How does a protein hold on to a surface that is greasy in one spot and charged in the next? That is the problem posed by this patch of a bacterial dUTP diphosphatase, the enzyme that breaks down dUTP and so helps keep uracil out of DNA. Isoleucines, leucines and prolines offer a water-shy surface, while glutamates and arginines sit close by and want partners of their own. The patch also includes strands, whose backbone can hydrogen-bond with a binder's backbone. Our binder is a nanobody, a single antibody domain that makes contact mainly through three loops, called CDR1, CDR2 and CDR3. Everything here, from the structures to the verdict on whether a change helps, hurts or does nothing, comes from computation and not from a laboratory measurement.

Both chains are numbered straight through from their first residue.

The target, dUTP diphosphatase: MVQSVHIRSKTANVIPAPPLNYHKLDKRVKDLFQATKGSACFDISAHVPYEGLIPIPPGERILIPTGIVFDIPEGHSVRLHPRSGMAFKKGLTLVNAEGIIDSDYVEEVFVALHNVSGKEQIVSHGERIAQAEMVRSLVYKIFQVDERPERKTSRSGGFGSTGTK

The starting nanobody: QVQLQESGGGLVQPGGSLRLSCAASGDTSGIGQNGWYRQAPGHQRELVAVKYRTGDTIYTESVKGRFTISRDNARKMVYLQMNSLKPEDTAVYYCNALDLVPVGGFYKYDSYWGQGTQVTVSS

Predicted complex (target, then binder):
Amino acid sequence: MVQSVHIRSKTANVIPAPPLNYHKLDKRVKDLFQATKGSACFDISAHVPYEGLIPIPPGERILIPTGIVFDIPEGHSVRLHPRSGMAFKKGLTLVNAEGIIDSDYVEEVFVALHNVSGKEQIVSHGERIAQAEMVRSLVYKIFQVDERPERKTSRSGGFGSTGTK
Amino acid sequence: QVQLQESGGGLVQPGGSLRLSCAASGDTSGIGQNGWYRQAPGHQRELVAVKYRTGDTIYTESVKGRFTISRDNARKMVYLQMNSLKPEDTAVYYCNALDLVPVGGFYKYDSYWGQGTQVTVSS
Repeated sequence: MVQSVHIRSKTANVIPAPPLNYHKLDKRVKDLFQATKGSACFDISAHVPYEGLIPIPPGERILIPTGIVFDIPEGHSVRLHPRSGMAFKKGLTLVNAEGIIDSDYVEEVFVALHNVSGKEQIVSHGERIAQAEMVRSLVYKIFQVDERPERKTSRSGGFGSTGTK
Repeated sequence: QVQLQESGGGLVQPGGSLRLSCAASGDTSGIGQNGWYRQAPGHQRELVAVKYRTGDTIYTESVKGRFTISRDNARKMVYLQMNSLKPEDTAVYYCNALDLVPVGGFYKYDSYWGQGTQVTVSS
């Protein structure tokens, strides 16, 4: 009996991630940069025309332009995350906790900042306002089932139910 | 929806003074920032001074102590008082306003610009 085997070249046994290409809408847009070879995220900077400033009033939710257009390969997405420096120093966080950019979005990326401080905050051109990563997006279908799934471990609840003293 | 027009530029000797004016028309109720920018030949446009709705101001380092931005909300006017002018201040000066507009449950600033006024500092 002969077993069927999928054979690939030595280099094809490792399927490298496709590149994440991007376009800058203006040459003064800050280039994207990964801090180290192993960095999961890269910083996203504000793009303010003529290297200007954007005020964010207390409590407001402001879309900040980045001047970046991603060309996200099919089967992938880009996730936007808050930066701790913005949150702790300025009280600026992401309105939606995490931005999700699908591969069919080919427009300027905006970062939606929420000023949770009690005072007006300023965002400068080139200031790092979020961090981003490209991730592989699973292709899956969603099915409702009538029976509650069987317990898979001794875990019997959430919110710290395991390991409590 | 906001229109801006500068005036008050001209030729002045080093050490002299000029006052630039920026008249706004249209719906100015959403303006969160007024500013002055300048562009010298062969250079990029640069920020000179901004004034926020709160009244706070920021100046580029090279003009601190010499230039003053002010605003008259009743007359919809923004001014730049320029004292102790230097040849390096020669440029086209543009007024700017950031107008806060709604976008799908968020806000975004739209940027409005005047056509510019020439300031020349020369002996």

This nanobody is our first working design. Each variant is compared with the working design of the moment, and replaces it only if it is predicted to bind better.

Let us begin in CDR3. Does changing leucine 98 to tyrosine weaken the interaction between the binder and the target? Yes, the model predicts a weaker interaction, so the working design stays. Leu98 only grazes the target's Leu53, Ile54 and Pro55, whereas Tyr98 packs against the target's Val48. A contact is gained and binding is still predicted to suffer; the contacts alone do not tell us why.

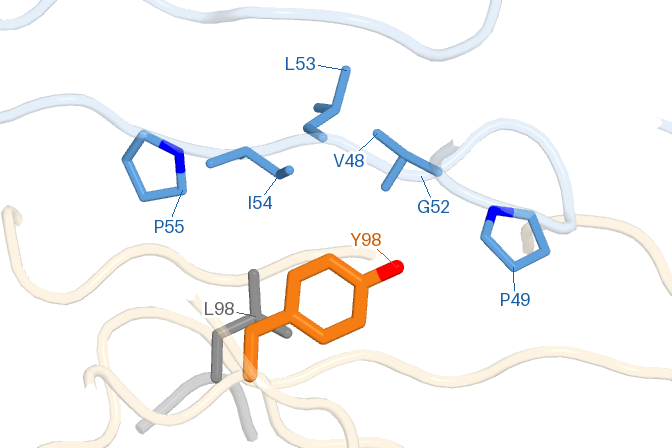
Leucine 98 to tyrosine, with the old side chain in gray, the new one in orange and target residues, including Val48, Leu53, Ile54 and Pro55, in blue. Dashes in these pictures mark polar contacts in a single prediction; the text follows the consensus of the predictions, so the two can differ.

Further along the same loop, is the tyrosine 107 to lysine variant a stronger binder? Yes, it is predicted to be stronger, and it becomes the working design. Tyr107 packs against the target's Glu60, and its backbone hydrogen-bonds with the backbone of the target's Arg61 and Leu63. Lys107 keeps all of that and adds a salt bridge to Glu60. The likely reason is simple: a positive charge now faces a negative one.

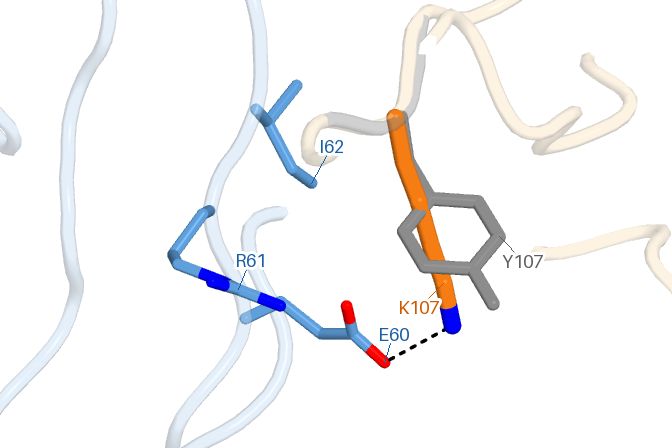
Tyrosine 107 to lysine, shown with the target's Glu60, Arg61 and Ile62.

Now to CDR1, with two changes at once. Glycine 32 to isoleucine together with glutamine 33 to aspartate: keep or toss, binding-wise? Toss; predicted binding worsens by a large margin. Ile32 does pack on the target's Pro55, which Gly32 only brushes. But Gln33, which packs on Pro55, gives way to an Asp33 that merely skims Leu53 and Pro55, and the binder's Val103 loses its packing on the target's Leu63. Perhaps a short, charged side chain suits this greasy spot poorly, though the pair cannot be split.

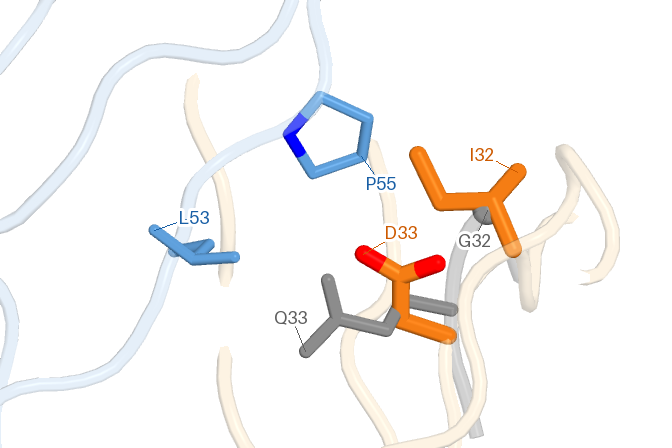
Glycine 32 to isoleucine and glutamine 33 to aspartate, shown with the target's Leu53 and Pro55.

Back in CDR3, does combining leucine 100 to glutamate with lysine 107 to histidine make the binder–target association less stable? Yes, the association is predicted to be less stable, and the working design stands. Leu100 packs on the target's Ile62; Glu100 instead sits near the target's Glu60, negative beside negative. His107 keeps the backbone bonds and hydrogen-bonds to Glu60, but the salt bridge is gone. Elsewhere, the binder's Asp56 comes near the target's Glu120, another pair of like charges. Unfavorable charge is a reasonable suspect, with the blame unassigned between the two changes.

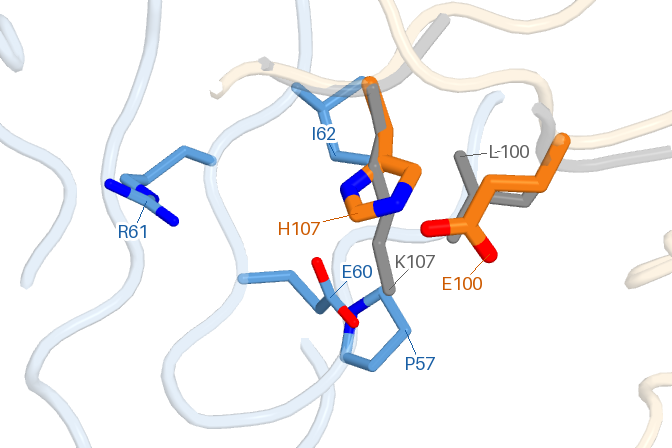
Leucine 100 to glutamate and lysine 107 to histidine, shown with the target's Pro57, Glu60, Arg61 and Ile62.

I would like to ask, if you don't mind, whether phenylalanine 106 to glycine is bad news for the binding of the binder. It is neither good nor bad: predicted binding is about the same, and the change is not carried forward. That may surprise you. Phe106, in CDR3, packs on the target's Leu63, Val95 and Ala112, and Gly106 has only a glancing contact with Arg61. A whole aromatic ring disappears at no clear predicted cost, and the contacts do not explain it.

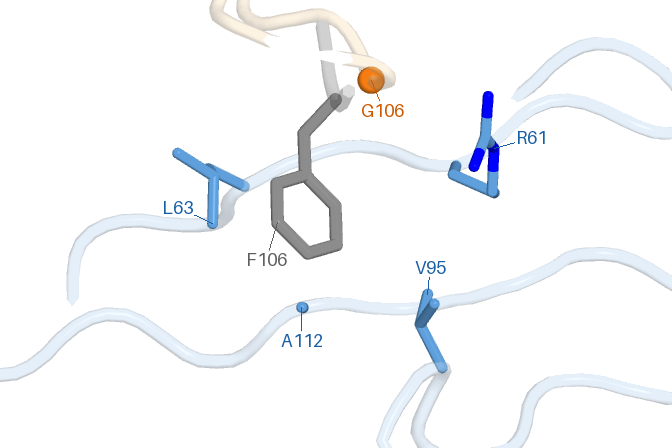
Phenylalanine 106 to glycine, shown with the target's Arg61, Leu63, Val95 and Ala112.

Does changing leucine 100 to glutamine and lysine 108 to threonine weaken the interaction between the binder and the target? Yes, and the predicted loss is large, so we keep the working design. There, Leu100 packs on the target's Ile62 and Lys108 on the target's Phe110. For the variant, the model offers no placement we can trust, so there are no new contacts to read. One may suspect that polar Gln100 is a poor match for greasy Ile62, but Thr108 arrives with it and could share the blame.

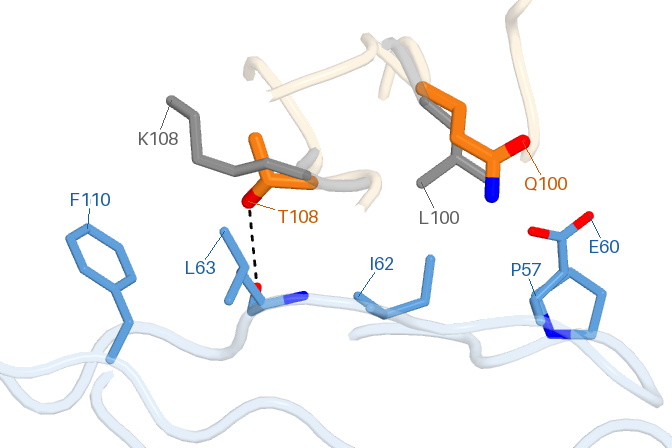
Leucine 100 to glutamine and lysine 108 to threonine, shown with the target's Pro57, Glu60, Ile62, Leu63 and Phe110.

Next, a pair that spans two loops. Is the variant with threonine 54 to arginine and tyrosine 109 to leucine a stronger binder? No, it is predicted to be a much weaker one. In the working design, Thr54 of CDR2 packs on the target's Glu120. Tyr109 of CDR3 packs on Ile54, Pro55 and Ile62, and its side chain hydrogen-bonds to the backbone of Pro55. The variant's pose is too uncertain to interpret. Leucine cannot make tyrosine's side-chain hydrogen bond, which may matter, but this pair does not isolate it.

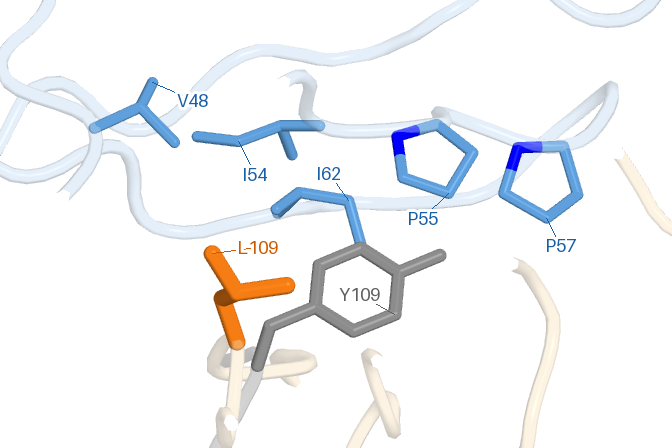
Tyrosine 109 to leucine, from the variant that also carries threonine 54 to arginine, shown with the target's Val48, Ile54, Pro55, Pro57 and Ile62.

Lysine 107 to glutamine with lysine 108 to leucine: keep or toss, binding-wise? Toss; binding is predicted to worsen. Gln107 keeps its backbone bonds with Arg61 and Leu63 and packs on the target's Ile62, yet it loses both the packing and the salt bridge with Glu60. Leu108 still packs on Phe110 and adds Leu63. So grease is gained and a charge pair is lost. Losing that pair plausibly hurts, although the two changes are tested only together.

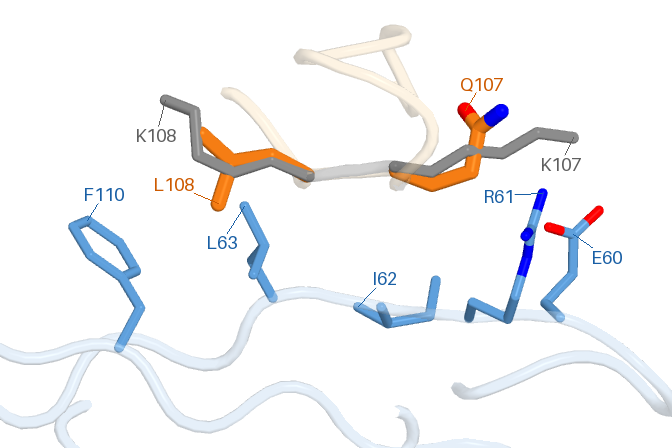
Lysine 107 to glutamine and lysine 108 to leucine, shown with the target's Glu60, Arg61, Ile62, Leu63 and Phe110.

Does changing glycine 105 to aspartate and phenylalanine 106 to tyrosine make the binder–target association less stable? No, predicted stability is about the same, and the working design does not move. Asp105 keeps the backbone hydrogen bond to the target's Arg61, and Tyr106 packs on the same Leu63, Val95 and Ala112 as Phe106 does. The binder's Ile58 loses its packing on Leu53. One aromatic ring standing in for another probably helps keep things level.

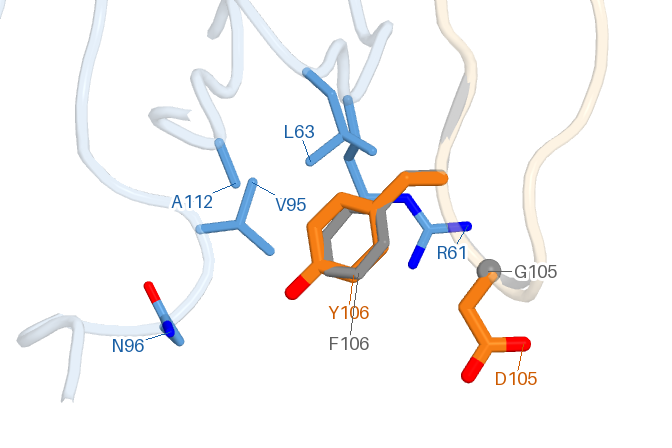
Glycine 105 to aspartate and phenylalanine 106 to tyrosine, shown with the target's Arg61, Leu63, Val95, Asn96 and Ala112.

I would also like to ask, if I may, whether threonine 54 to phenylalanine plus phenylalanine 106 to tryptophan is bad news for the binder. Again, neither good nor bad: predicted binding hardly shifts, and the pair is set aside. Trp106 covers the same three target residues as Phe106, while Phe54 only grazes Glu120. Other contacts vanish: Val103 on Leu63, and the backbone bonds of Gly105 and Lys107 with Arg61. Why those losses cost nothing in the prediction, the contacts do not say.

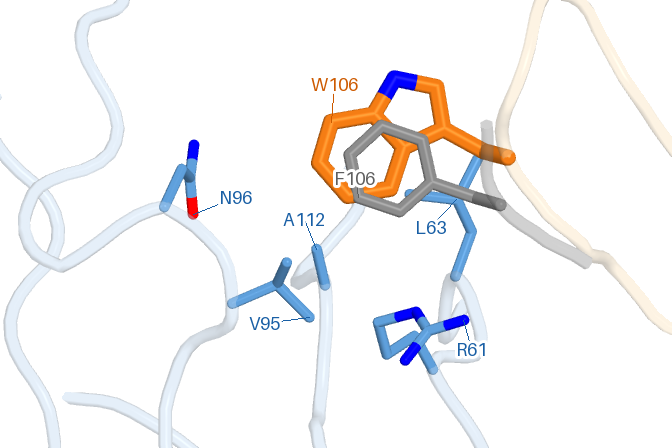
Phenylalanine 106 to tryptophan, from the variant that also carries threonine 54 to phenylalanine, shown with the target's Arg61, Leu63, Val95, Asn96 and Ala112.

What if we take one of those changes alone? Does threonine 54 to phenylalanine weaken the interaction between the binder and the target? No, the interaction is predicted to be essentially unaffected, and the working design stays. Thr54 packs on the target's Glu120; Phe54 finds no lasting contact. The inference is that this contact contributes little.

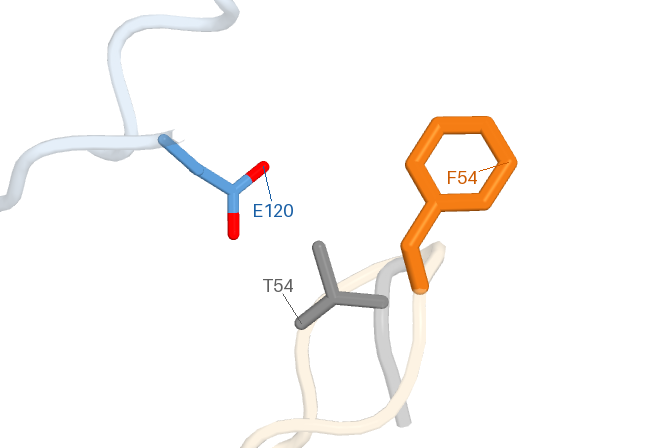
Threonine 54 to phenylalanine, shown with the target's Glu120.

Is the variant with valine 50 to phenylalanine and lysine 107 to isoleucine a stronger binder? No, the prediction is a far weaker one. Val50, in CDR2, only skims the target's Leu53, while Lys107 holds the salt bridge to Glu60 and the backbone bonds with Arg61 and Leu63. The model does not settle on a dependable pose for the variant. Isoleucine has no charge to offer Glu60, a plausible part of the trouble, but Phe50 may contribute too.

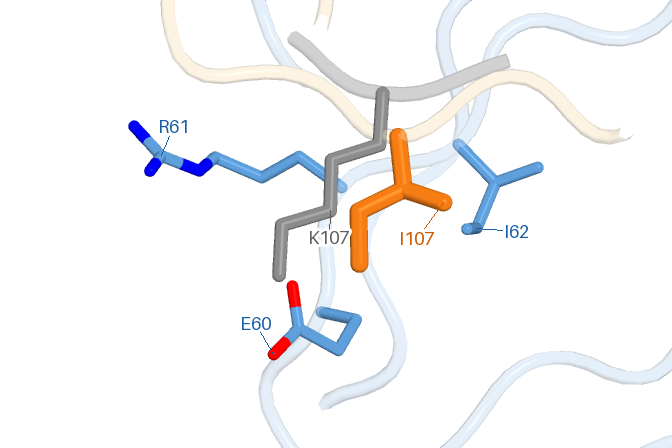
Lysine 107 to isoleucine, from the variant that also carries valine 50 to phenylalanine, shown with the target's Glu60, Arg61 and Ile62.

Let us return to a familiar position. Tyrosine 109 to leucine, on its own: keep or toss, binding-wise? Toss; binding is predicted to worsen greatly. Tyr109 packs on Ile54, Pro55 and Ile62 and hydrogen-bonds to the backbone of Pro55, and again no trustworthy pose replaces it. So this change alone is enough for a large predicted loss. Leucine is greasy too, which suggests that grease by itself does not do tyrosine's job.

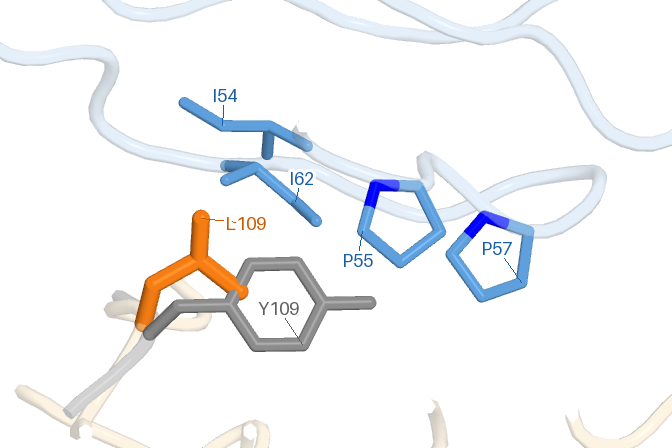
Tyrosine 109 to leucine as a single change, shown with the target's Ile54, Pro55, Pro57 and Ile62.

And does tyrosine 109 to aspartate make the binder–target association less stable? Yes, much less stable, by prediction. The same packing and the same hydrogen bond are at stake, and here too the variant's placement is unreliable. A small negative charge is probably a poor substitute for an aromatic ring among isoleucines and a proline.

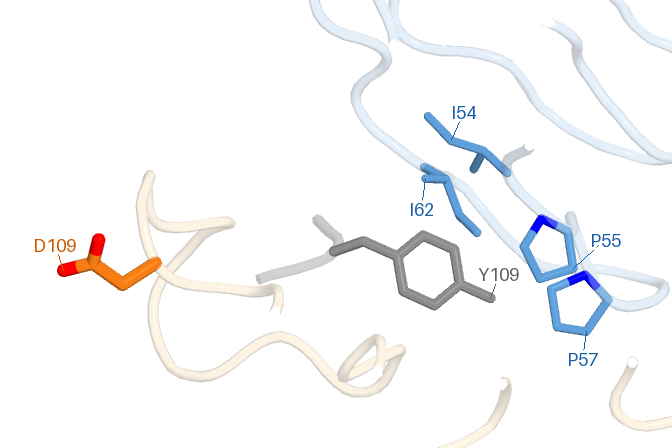
Tyrosine 109 to aspartate, with the variant laid onto the earlier design's pose, shown with the target's Ile54, Pro55, Pro57 and Ile62.

May I ask whether tyrosine 52 to phenylalanine, joined with leucine 100 to methionine, is bad news for binding? No, it is good news: predicted binding improves by a large margin, and the pair enters the working design. Phe52, in CDR2, packs on the target's Pro55 and Ile122 just as Tyr52 does. Met100 keeps Ile62 and adds Pro57 and Glu60. Lys107 now packs on Ile62 instead of Glu60. The broader reach of Met100 may help, but nothing here separates its effect from that of Phe52.

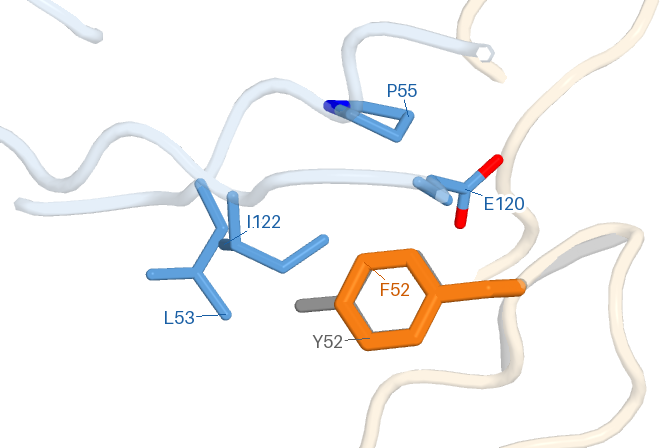
Tyrosine 52 to phenylalanine, from the variant that also carries leucine 100 to methionine, shown with the target's Leu53, Pro55, Glu120 and Ile122.

Does changing glycine 32 to glutamine and threonine 54 to serine weaken the interaction between the binder and the target? No, it is predicted to be essentially unchanged, so the working design remains. Gln32 touches Pro55 and Pro57 only lightly. Ser54 trades packing on Glu120 for a hydrogen bond to it, and Phe52 now packs there as well, but the binder's Asp56 also draws near that glutamate. Gains and a like-charge clash may roughly cancel.

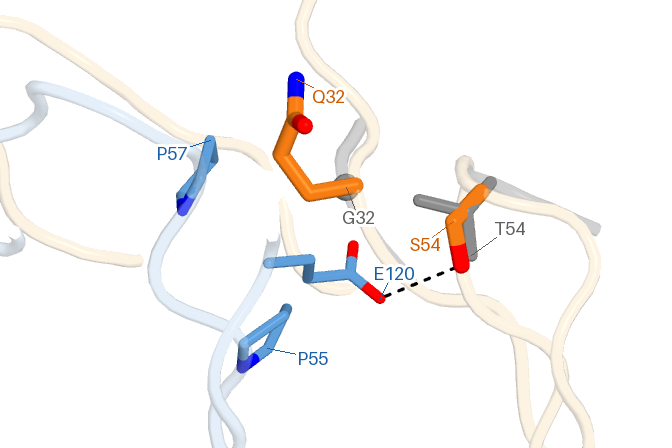
Glycine 32 to glutamine and threonine 54 to serine, shown with the target's Pro55, Pro57 and Glu120.

Is the variant with threonine 54 to serine and lysine 108 to arginine a stronger binder? No, it is predicted to bind about as well, and it is not adopted. Ser54 again hydrogen-bonds to Glu120, with Asp56 again close by. Arg108 grazes the target's Leu63 exactly as Lys108 does. One positive side chain replaces another, which fits a flat result.

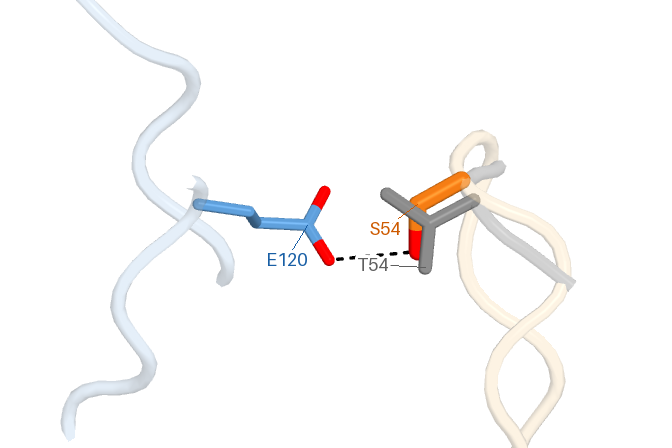
Threonine 54 to serine, from the variant that also carries lysine 108 to arginine, shown with the target's Glu120.

Where does that leave us? The best design overall is the starting nanobody with three changes: tyrosine 107 to lysine, tyrosine 52 to phenylalanine and leucine 100 to methionine. It is predicted to bind far better than the start.

The final design: QVQLQESGGGLVQPGGSLRLSCAASGDTSGIGQNGWYRQAPGHQRELVAVKFRTGDTIYTESVKGRFTISRDNARKMVYLQMNSLKPEDTAVYYCNALDMVPVGGFKKYDSYWGQGTQVTVSS

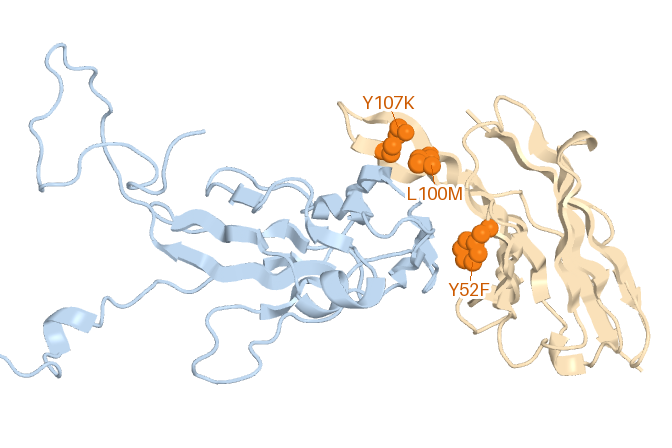
The whole final complex, with the target in pale blue, the binder in pale orange and the side chains that differ from the start as orange spheres.

So what does this target want from a binder, as far as the predictions go? Above all, they favor tyrosine at 109, where a ring meets Ile54, Pro55 and Ile62 and the side chain also bonds to the backbone of Pro55; leucine and aspartate each fail there alone. At 107 they favor lysine, facing Glu60. Histidine, glutamine and isoleucine all do worse there, though always alongside another change. At 100 they favor a greasy side chain, with methionine in the best design; glutamate and glutamine appear only in losing pairs. At 52, phenylalanine serves well, its own share unproven. Leucine is preferred to tyrosine at 98, and glutamine 33 is best left alone, since aspartate appears there only in a poor pair.

Other positions are forgiving. Position 106 accepts glycine alone, and tyrosine or tryptophan in pairs. Position 54 tolerates phenylalanine, and serine in pairs, while arginine there remains unresolved. What to avoid, then, is negative charge near Glu60, polar or charged side chains against the greasy patch, and any trade that gives up Tyr109.